# Mutating a minibinder against a head-tail adaptor protein

The target is a head-tail adaptor protein from metagenomes.

Target sequence: MTFATLLTDTCTTERYTEGARDNYGKPAPTWADNLVDEPCRFQTGTGRGIGRAGMEVRVGAKLVVADYLFFIGDVDITEQDRVVSGGVTYEILIVADKQDGGGSHHKECMLKAVR

Starting binder: MREEYLRIIKIFKRIVETKEVDDEEMENLYDIYEEKAGKEMPADIVYILKFILYSNPKNVVFDAEVGIEELEELLQ

In silico complex, binder last:
Amino acid sequence: MTFATLLTDTCTTERYTEGARDNYGKPAPTWADNLVDEPCRFQTGTGRGIGRAGMEVRVGAKLVVADYLFFIGDVDITEQDRVVSGGVTYEILIVADKQDGGGSHHKECMLKAVR
Amino acid sequence: MREEYLRIIKIFKRIVETKEVDDEEMENLYDIYEEKAGKEMPADIVYILKFILYSNPKNVVFDAEVGIEELEELLQ
């Protein structure tokens, strides 16, 4: 239970669905809420001068520097979702499923702000 | 692991007392984390260390308080 106590932030996740076609005949992306007011935790990779490594994520042919490490429980979240917290929308670069001896324990993500 | 845990408790108590973080002590915590995490260290302690090492100031005292309680229970 200690891990859940450390999830001191909240977020809403949104899931992509294909929407109706736009004025040009292309499907428009539609984002619907998936998790609402979900406990989570945002951390930076550059903390207090130690542990600065590991914020780079390979996404296809590109190397992207994540803005946050992100921790959330064993919930339904995927790289196709995005995270909204504090009025900021984040792209999810990678979702890692962290296991313990009893199966899935929580998810760790790397996030990039969309703006 | 007893000596490592006592060193971590000492650092965490200083954080709680001073509300400040010392770069040298963070390096010491990082060294213990890198050497011991994923081996002998219980998962709850691993995540407390990870959060403190990557924390921003708003959470560090709370994380240290949680860590002291968990570590002292382990050393009983």

None of these binders has been made or tested, and all structures and binding effects are predictions.

## Binder helix 3 and the residues that follow it

Design 1 introduces p.Ala37Ile and p.Lys50Glu into the starting binder, our first incumbent, and is predicted to bind about as well. Binder Ala37, in a loop, has no stable target contact, while Lys50 on helix 3 rests against target Phe71 and forms a salt bridge with target Glu108. Reversing that charge ought to be costly, but the mutant cannot be placed reliably, so the tie is unexplained. An incumbent is replaced only when beaten, and both mutations are dropped.

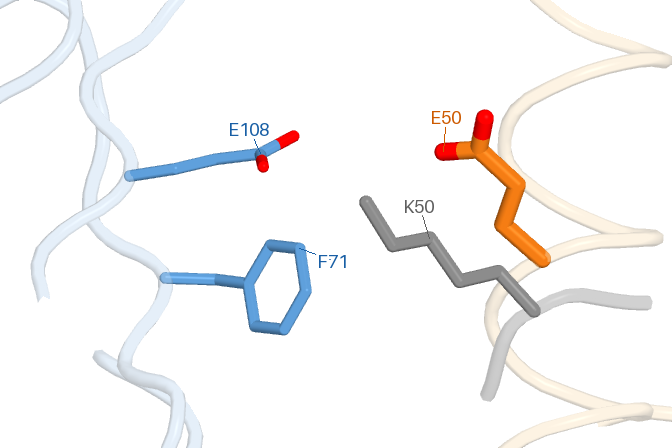
The p.Lys50Glu site, with the old side chain gray, the new one orange, and target Phe71 and Glu108 blue. The close-ups each come from a single predicted structure, whose polar contacts are dashed; the text goes by what most predictions agree on, which may be fewer bonds.

Design 2, with p.Phe51Ser and p.Tyr54Lys, is a poorer predicted binder. Binder Phe51 on helix 3 lies against target Phe3, Leu6, Arg41, Gln43 and Phe71, and both it and loop residue Tyr54 make backbone hydrogen bonds with target Gln43. Serine probably leaves this largely nonpolar patch uncovered, though the new pose is uncertain and either mutation could be responsible.

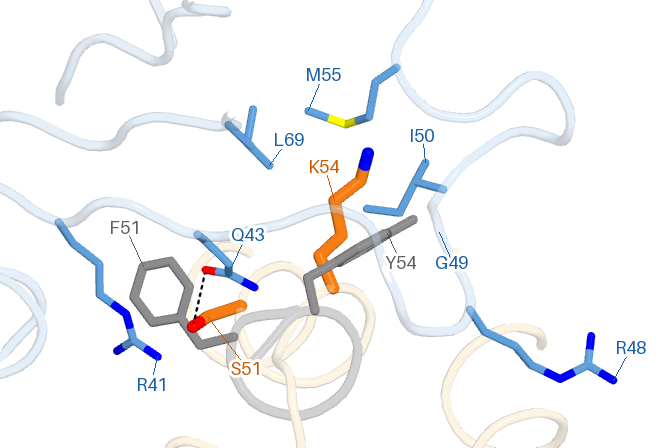
Mutations p.Phe51Ser and p.Tyr54Lys with target Arg41, Gln43, Ile50 and Leu69.

Design 3 combines p.Glu27Asp with p.Tyr54Phe and is level with the incumbent by the score. Binder position 27 on helix 2, previously unengaged, gains a salt bridge to target Arg48. Binder Phe54 trades the backbone bond with target Gln43 for packing against target Gly47, Arg48 and Ile50. Gains and losses may cancel.

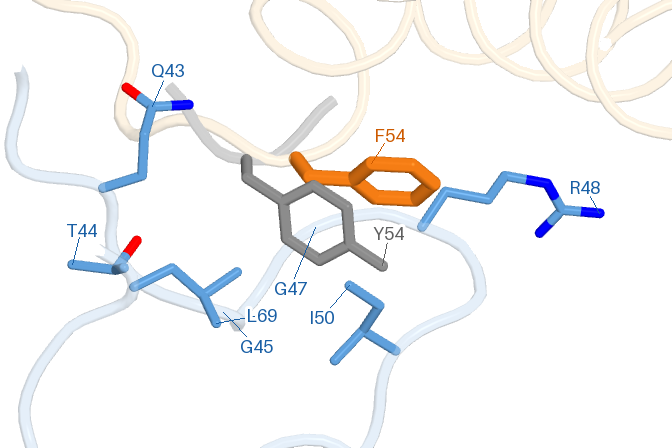
Mutation p.Tyr54Phe with target Gln43, Gly47, Arg48 and Ile50.

In design 4, p.Ser55Tyr leaves predicted binding essentially unchanged. The binder's loop serine only grazes target Arg41, Gln43 and Gly47, and the tyrosine likewise skims target Gln43, Thr44 and Thr46. The larger ring apparently finds no firm seat in this pose.

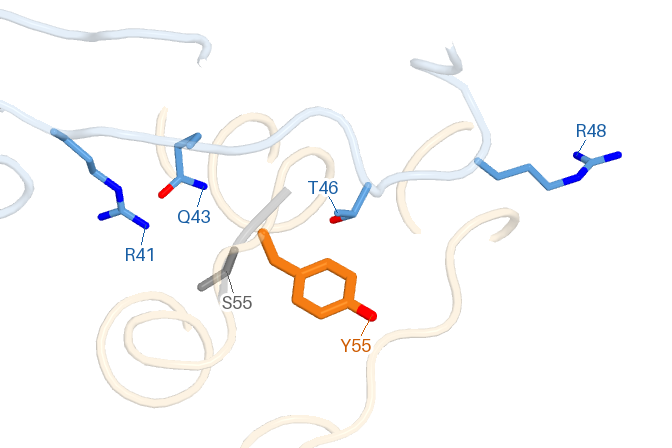
Mutation p.Ser55Tyr with target Arg41, Gln43, Thr46 and Arg48.

Design 5 carries p.Pro57Glu and is predicted to bind better. The proline, early in binder helix 4, has no lasting target contact, whereas glutamate packs against target Thr44 and hydrogen-bonds to it. Elsewhere, binder Asp23 gains a salt bridge to target Arg48 and binder Ala43 meets target Asp100, although some other packing is lost. The benefit may come from the new polar contact or from this wider adjustment. Design 5 becomes the incumbent.

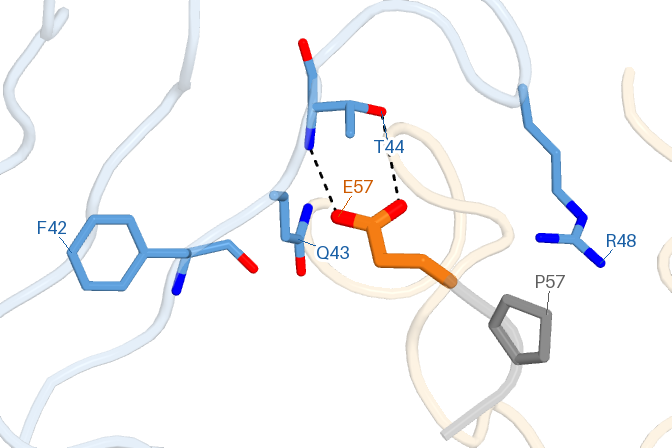
Mutation p.Pro57Glu with target Phe42, Gln43, Thr44 and Arg48.

Design 6 adds p.Tyr54Ile and is inferior by the score. The binder's tyrosine touches target Ile50 and makes a backbone hydrogen bond with target Gln43. Isoleucine packs against both, and against target Phe71, but lacks the bond. Since phenylalanine also lacks it in design 3 without a net penalty, this loop position may prefer a flat ring to a branched side chain.

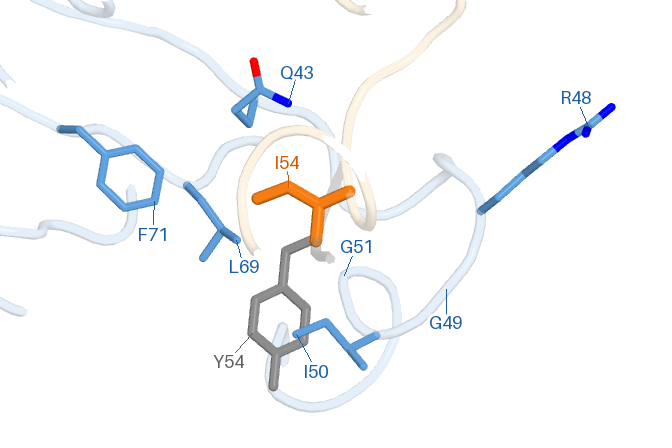
Mutation p.Tyr54Ile with target Gln43, Ile50, Leu69 and Phe71.

With p.Asn56Asp, design 7 is predicted to bind worse. The binder's loop asparagine only brushes target Gly47 and Arg48, while aspartate gains a hydrogen bond to target Thr44. However, binder Ala43 loses target Asp100 and His105, and binder Asp44 loses its bond to the backbone of target Phe3. A local gain seems to be paid for at the far end of helix 3.

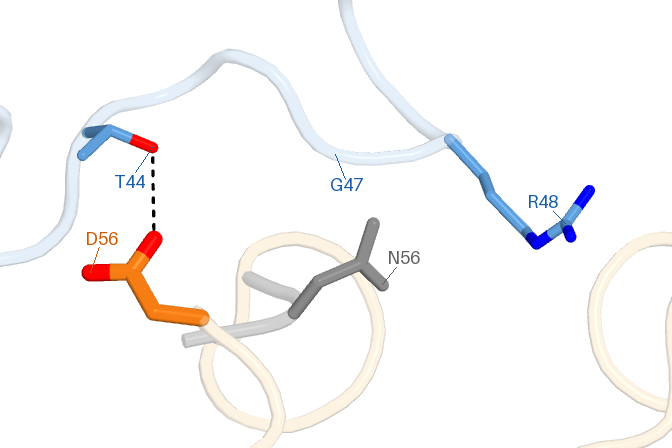
Mutation p.Asn56Asp with target Thr44, Gly47 and Arg48.

Design 8 pairs p.Asp44Asn with p.Phe51Tyr and is a poorer predicted binder. Binder Asn44 keeps contact with target Phe3 and His105 but lacks aspartate's hydrogen bond to the Phe3 backbone. Binder Tyr51 retains target Phe3 and Phe71 and bonds to target His106, while giving up target Leu6 and Arg41. Both helix 3 mutations sacrifice something, and this design cannot separate their costs.

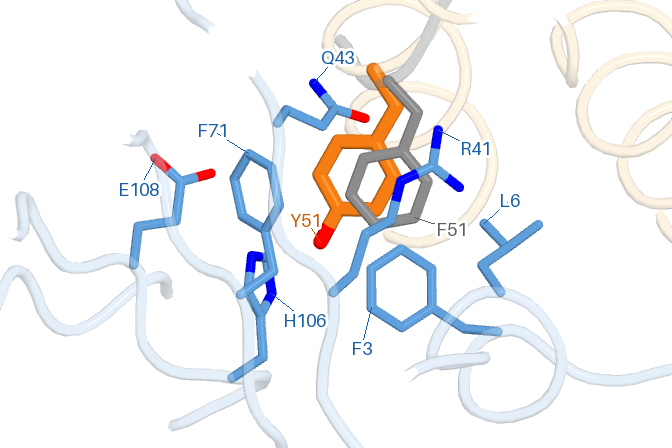
Mutation p.Phe51Tyr with target Phe3, Leu6, Arg41, Phe71 and His106.

Design 9, p.Leu53Ser, ties with the incumbent by the score. The leucine on binder helix 3 has only glancing contact with target Arg48, and serine has no persistent partner. Binder Glu27 takes over from Val21 and Asp23 in contacting that arginine, an exchange that appears roughly even.

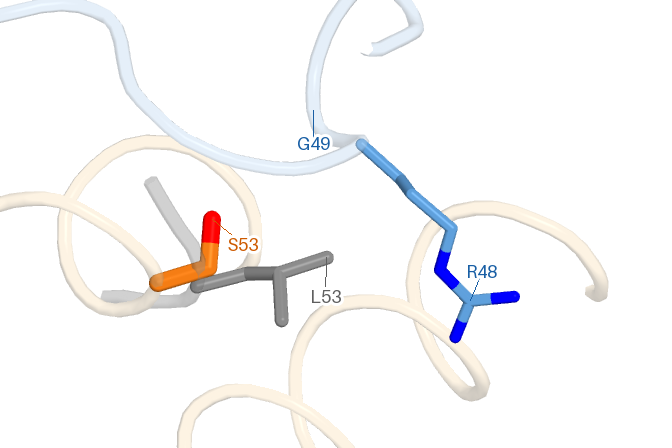
Mutation p.Leu53Ser with target Arg48 and Gly49.

## The target's nonpolar patch

Design 10 makes p.Phe51Tyr alone and is predicted to bind far worse. The incumbent's phenylalanine covers target Phe3, Leu6, Arg41 and Phe71, while the mutant has no trustworthy pose. A plausible cause is the cost of stripping water from a hydroxyl and fitting it into a tight, greasy site. The contacts do not establish why the penalty is smaller in design 8.

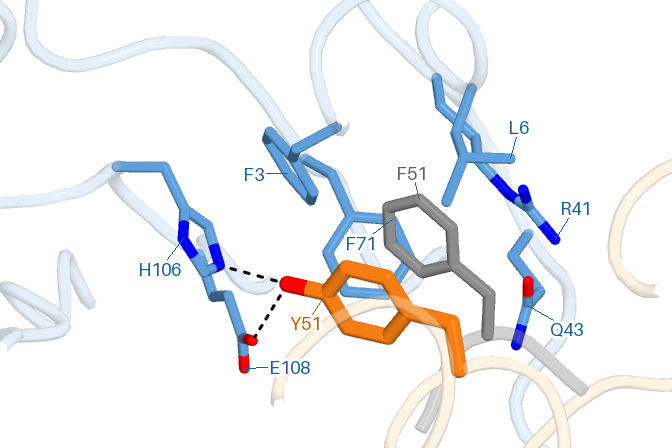
Mutation p.Phe51Tyr with target Phe3, Leu6, Arg41 and Phe71.

Design 11 brings p.Phe51Met and p.Glu70Tyr, and it is superior by the score. Binder Met51 keeps the ring's packing partners and adds a backbone hydrogen bond with target Gln43. On helix 4, binder Tyr70 lies against target Thr2, as glutamate does. Flexible, nonpolar methionine may conform to the patch more easily than a rigid ring, but this comparison credits only the pair. Both join Glu57 in the new incumbent.

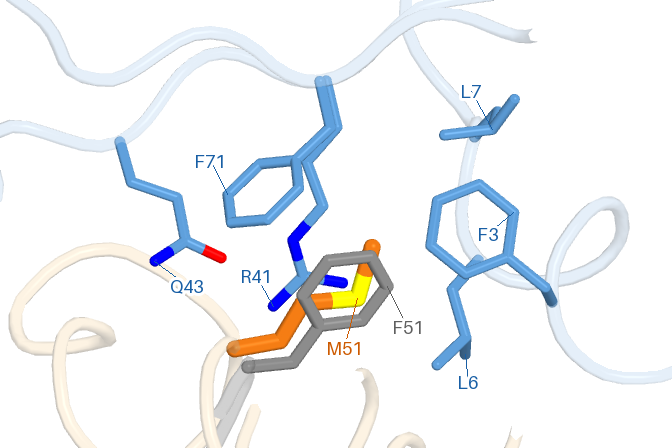
Mutation p.Phe51Met with target Phe3, Leu6, Arg41, Gln43 and Phe71.

Mutations p.Met51Glu and p.Val66Asn make design 12 a far poorer predicted binder. In the incumbent, Met51 fills the patch and Val66 on helix 4 covers target Thr2 and Leu6. No dependable pose emerges for the mutant. Both replacements are polar, and burying a charge beside the target's phenylalanines is likely to be especially costly, though neither mutation is isolated.

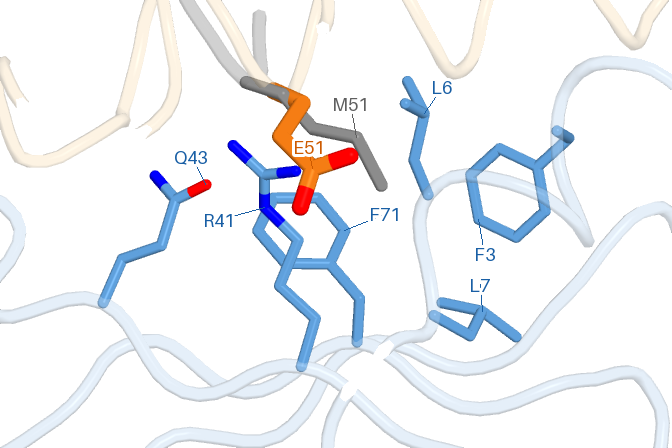
Mutation p.Met51Glu, laid onto the earlier design's pose, with target Phe3, Leu6 and Phe71.

## Binder loops and the target's glycine-rich loops

Design 13 returns to p.Ser55Tyr and is predicted to bind better. Where serine merely skirts target Arg41 and Gln43, binder Tyr55 makes a backbone hydrogen bond with target Thr46 and rests on target Gly47. Glycine leaves its backbone exposed, which can suit a flat ring. Binder Tyr47, Met51 and Tyr54 also gain packing against target Gln99, Gln43 and Met55, respectively, although binder Glu57 stops packing against target Thr44.

This design becomes the incumbent. The same mutation is neutral in design 4, so its value evidently depends on one or more of the mutations adopted since.

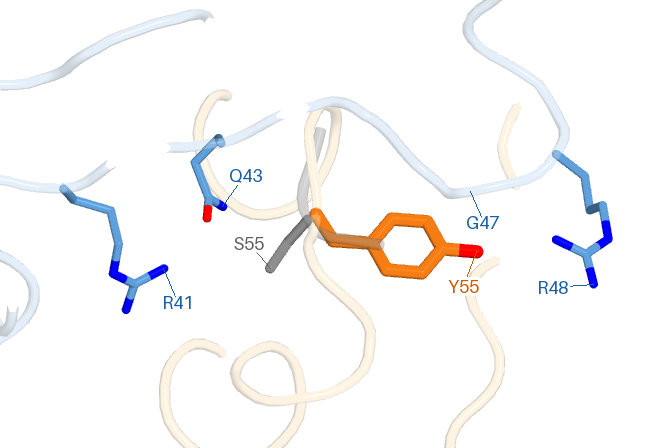
Mutation p.Ser55Tyr with target Arg41, Gln43, Gly47 and Arg48.

Design 14, carrying p.Ala37Ile and p.Asn59Val, is inferior by the score. Binder Ala37 hardly reaches the target loop from Gln99 to Gly101, whereas isoleucine settles against its Asp100. Binder position 59 on helix 4 contacts target Arg41 with either side chain. Meanwhile binder Tyr47 loses its packing with target Gln99, and binder Asn56 its hydrogen bond to target Gln43. These losses may outweigh the new contact, but they cannot be assigned to either mutation.

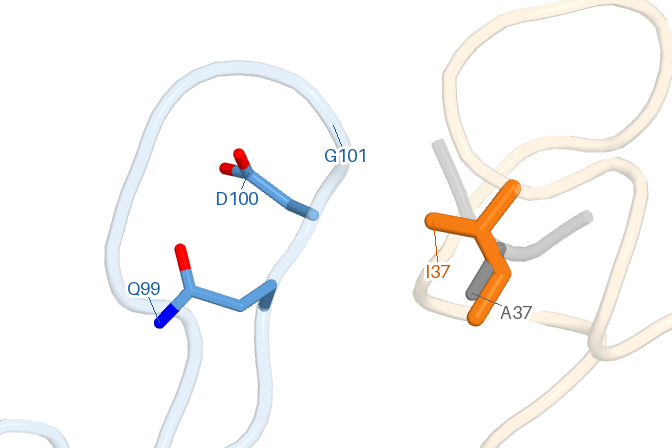
Mutation p.Ala37Ile with target Gln99, Asp100 and Gly101.

In design 15, p.Ala37Arg gives a far poorer predicted binder. One might expect a salt bridge with target Asp100, which the alanine grazes, yet arginine finds no stable partner. Binder Ala43 and Tyr47 lose packing with target His105 and Gln99, respectively, and binder Phe62 moves from target Leu6 to Thr8. The long, charged side chain may disturb how the whole binder sits.

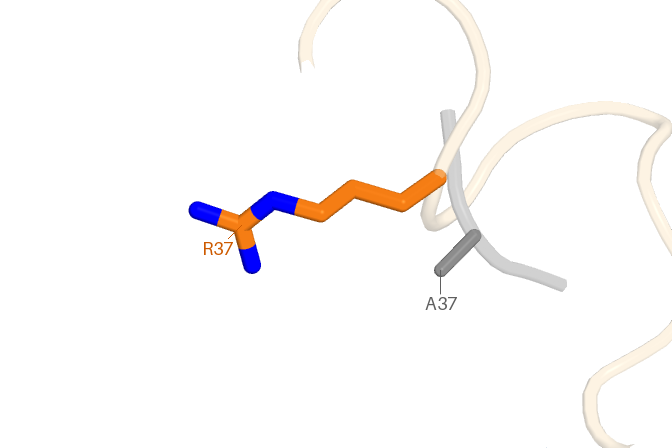
Mutation p.Ala37Arg, with the old binder laid onto the new pose and no target residue near enough to draw.

## Binder helices 2 and 4

Design 16 makes p.Leu29Ile and is predicted to bind about as well as the incumbent. Neither side chain at this helix 2 position engages the target, so exchanging similar hydrophobic residues presumably leaves the interface alone. Leucine stays.

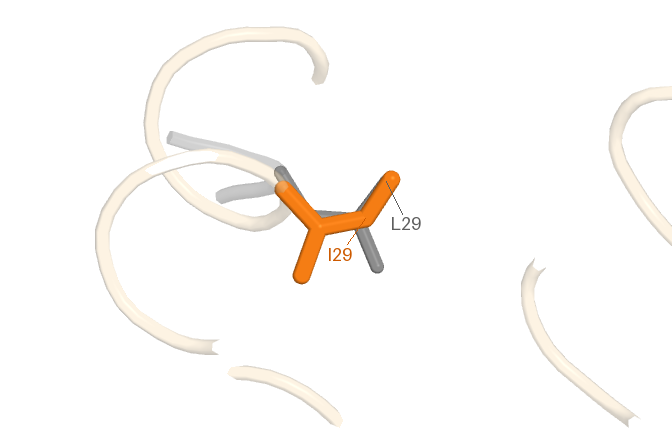
Mutation p.Leu29Ile, with no target residue near enough to draw.

Design 17, with p.Glu65Lys, is comparable to the incumbent by the score. This helix 4 position makes no sustained target contact before or after, which probably explains why even a charge reversal is tolerated. Glutamate stays.

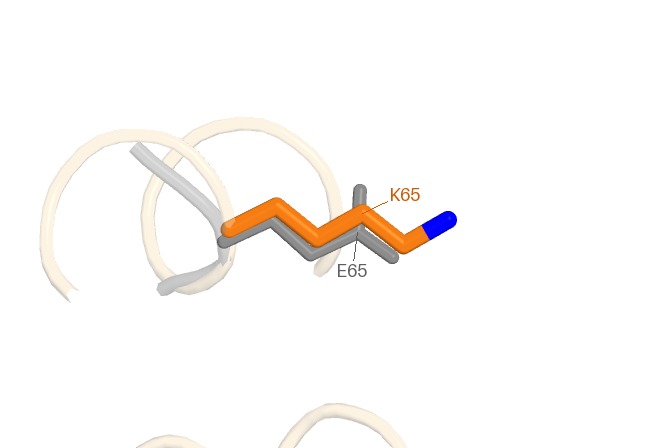
Mutation p.Glu65Lys, with no target residue within drawing range.

## Binder helix 3 and the target's N-terminal helix

Design 18 applies p.Met51Phe and is predicted to bind far worse. Phenylalanine keeps most of methionine's partners, including the backbone bond with target Gln43, but no longer packs against that residue. Binder Tyr47, Tyr54 and Tyr55 also lose packing with target Gln99, Met55 and Gly47, respectively. This reversal isolates position 51 and supports methionine in the present background, perhaps because its flexibility lets the surrounding tyrosines settle.

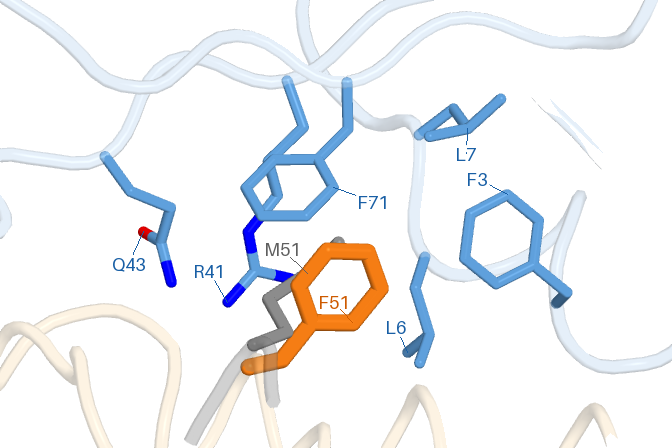
Mutation p.Met51Phe with target Phe3, Leu6, Arg41, Gln43 and Phe71.

Design 19 introduces p.Ile48Tyr and is inferior by the score. Binder Ile48 touches target Leu6. Tyrosine keeps that contact, extends to target Thr2 and Phe3, and hydrogen-bonds to the Thr2 backbone. The contacts do not explain the decline, a reminder that a busier interface need not be a better predicted one.

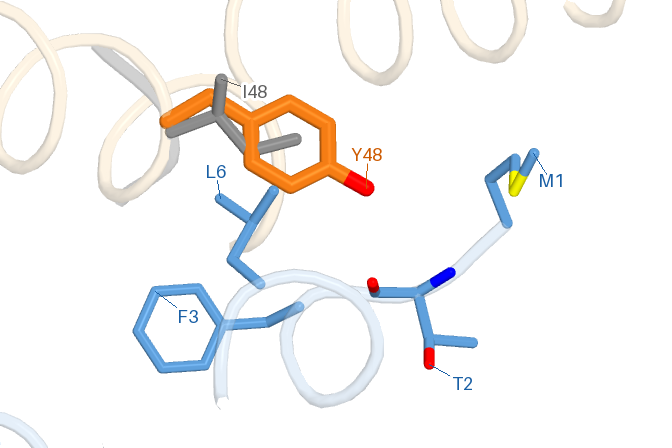
Mutation p.Ile48Tyr with target Met1, Thr2, Phe3 and Leu6.

## The whole interface

The best design overall is design 13, which carries p.Phe51Met, p.Ser55Tyr, p.Pro57Glu and p.Glu70Tyr. It is predicted to bind far better than the starting binder, and its interface is modelled with confidence.

Final binder: MREEYLRIIKIFKRIVETKEVDDEEMENLYDIYEEKAGKEMPADIVYILKMILYYNEKNVVFDAEVGIEYLEELLQ

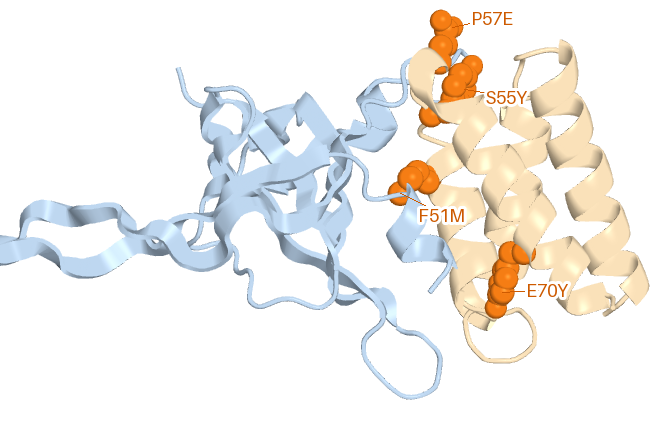
The final complex, with the target pale blue, the binder pale orange, and side chains that differ from the start as orange spheres.

The predictions favor a flexible, nonpolar side chain at binder position 51, against target Phe3, Leu6 and Phe71. Methionine does best among those tried. Binder Ile48, Phe62 and Val66 extend the hydrophobic cover over target Leu6, and binder Tyr70 meets target Thr2, though its own contribution is never isolated.

Along target Gln43 to Gly47, the predictions favor aromatic residues at binder positions 54 and 55, asparagine over aspartate at 56, and glutamate over proline at 57. Many hydrogen bonds here involve backbone atoms, so loop shape probably matters alongside side-chain chemistry.

Around this centre, the final model has binder Asp44 bonding to the backbone of target Thr2 and Phe3, and binder Tyr47 lying against target Phe3, Gln99, His105 and His106. Salt bridges join binder Asp63 to target Arg41 and binder Lys50 to target Glu108, although design 1 leaves the need for the latter in doubt.

The predictions argue against polar or charged residues at binder position 51, a return to phenylalanine there, isoleucine at 54, tyrosine at 48 and arginine at 37. The mutations tried at 29, 53 and 65 make little predicted difference.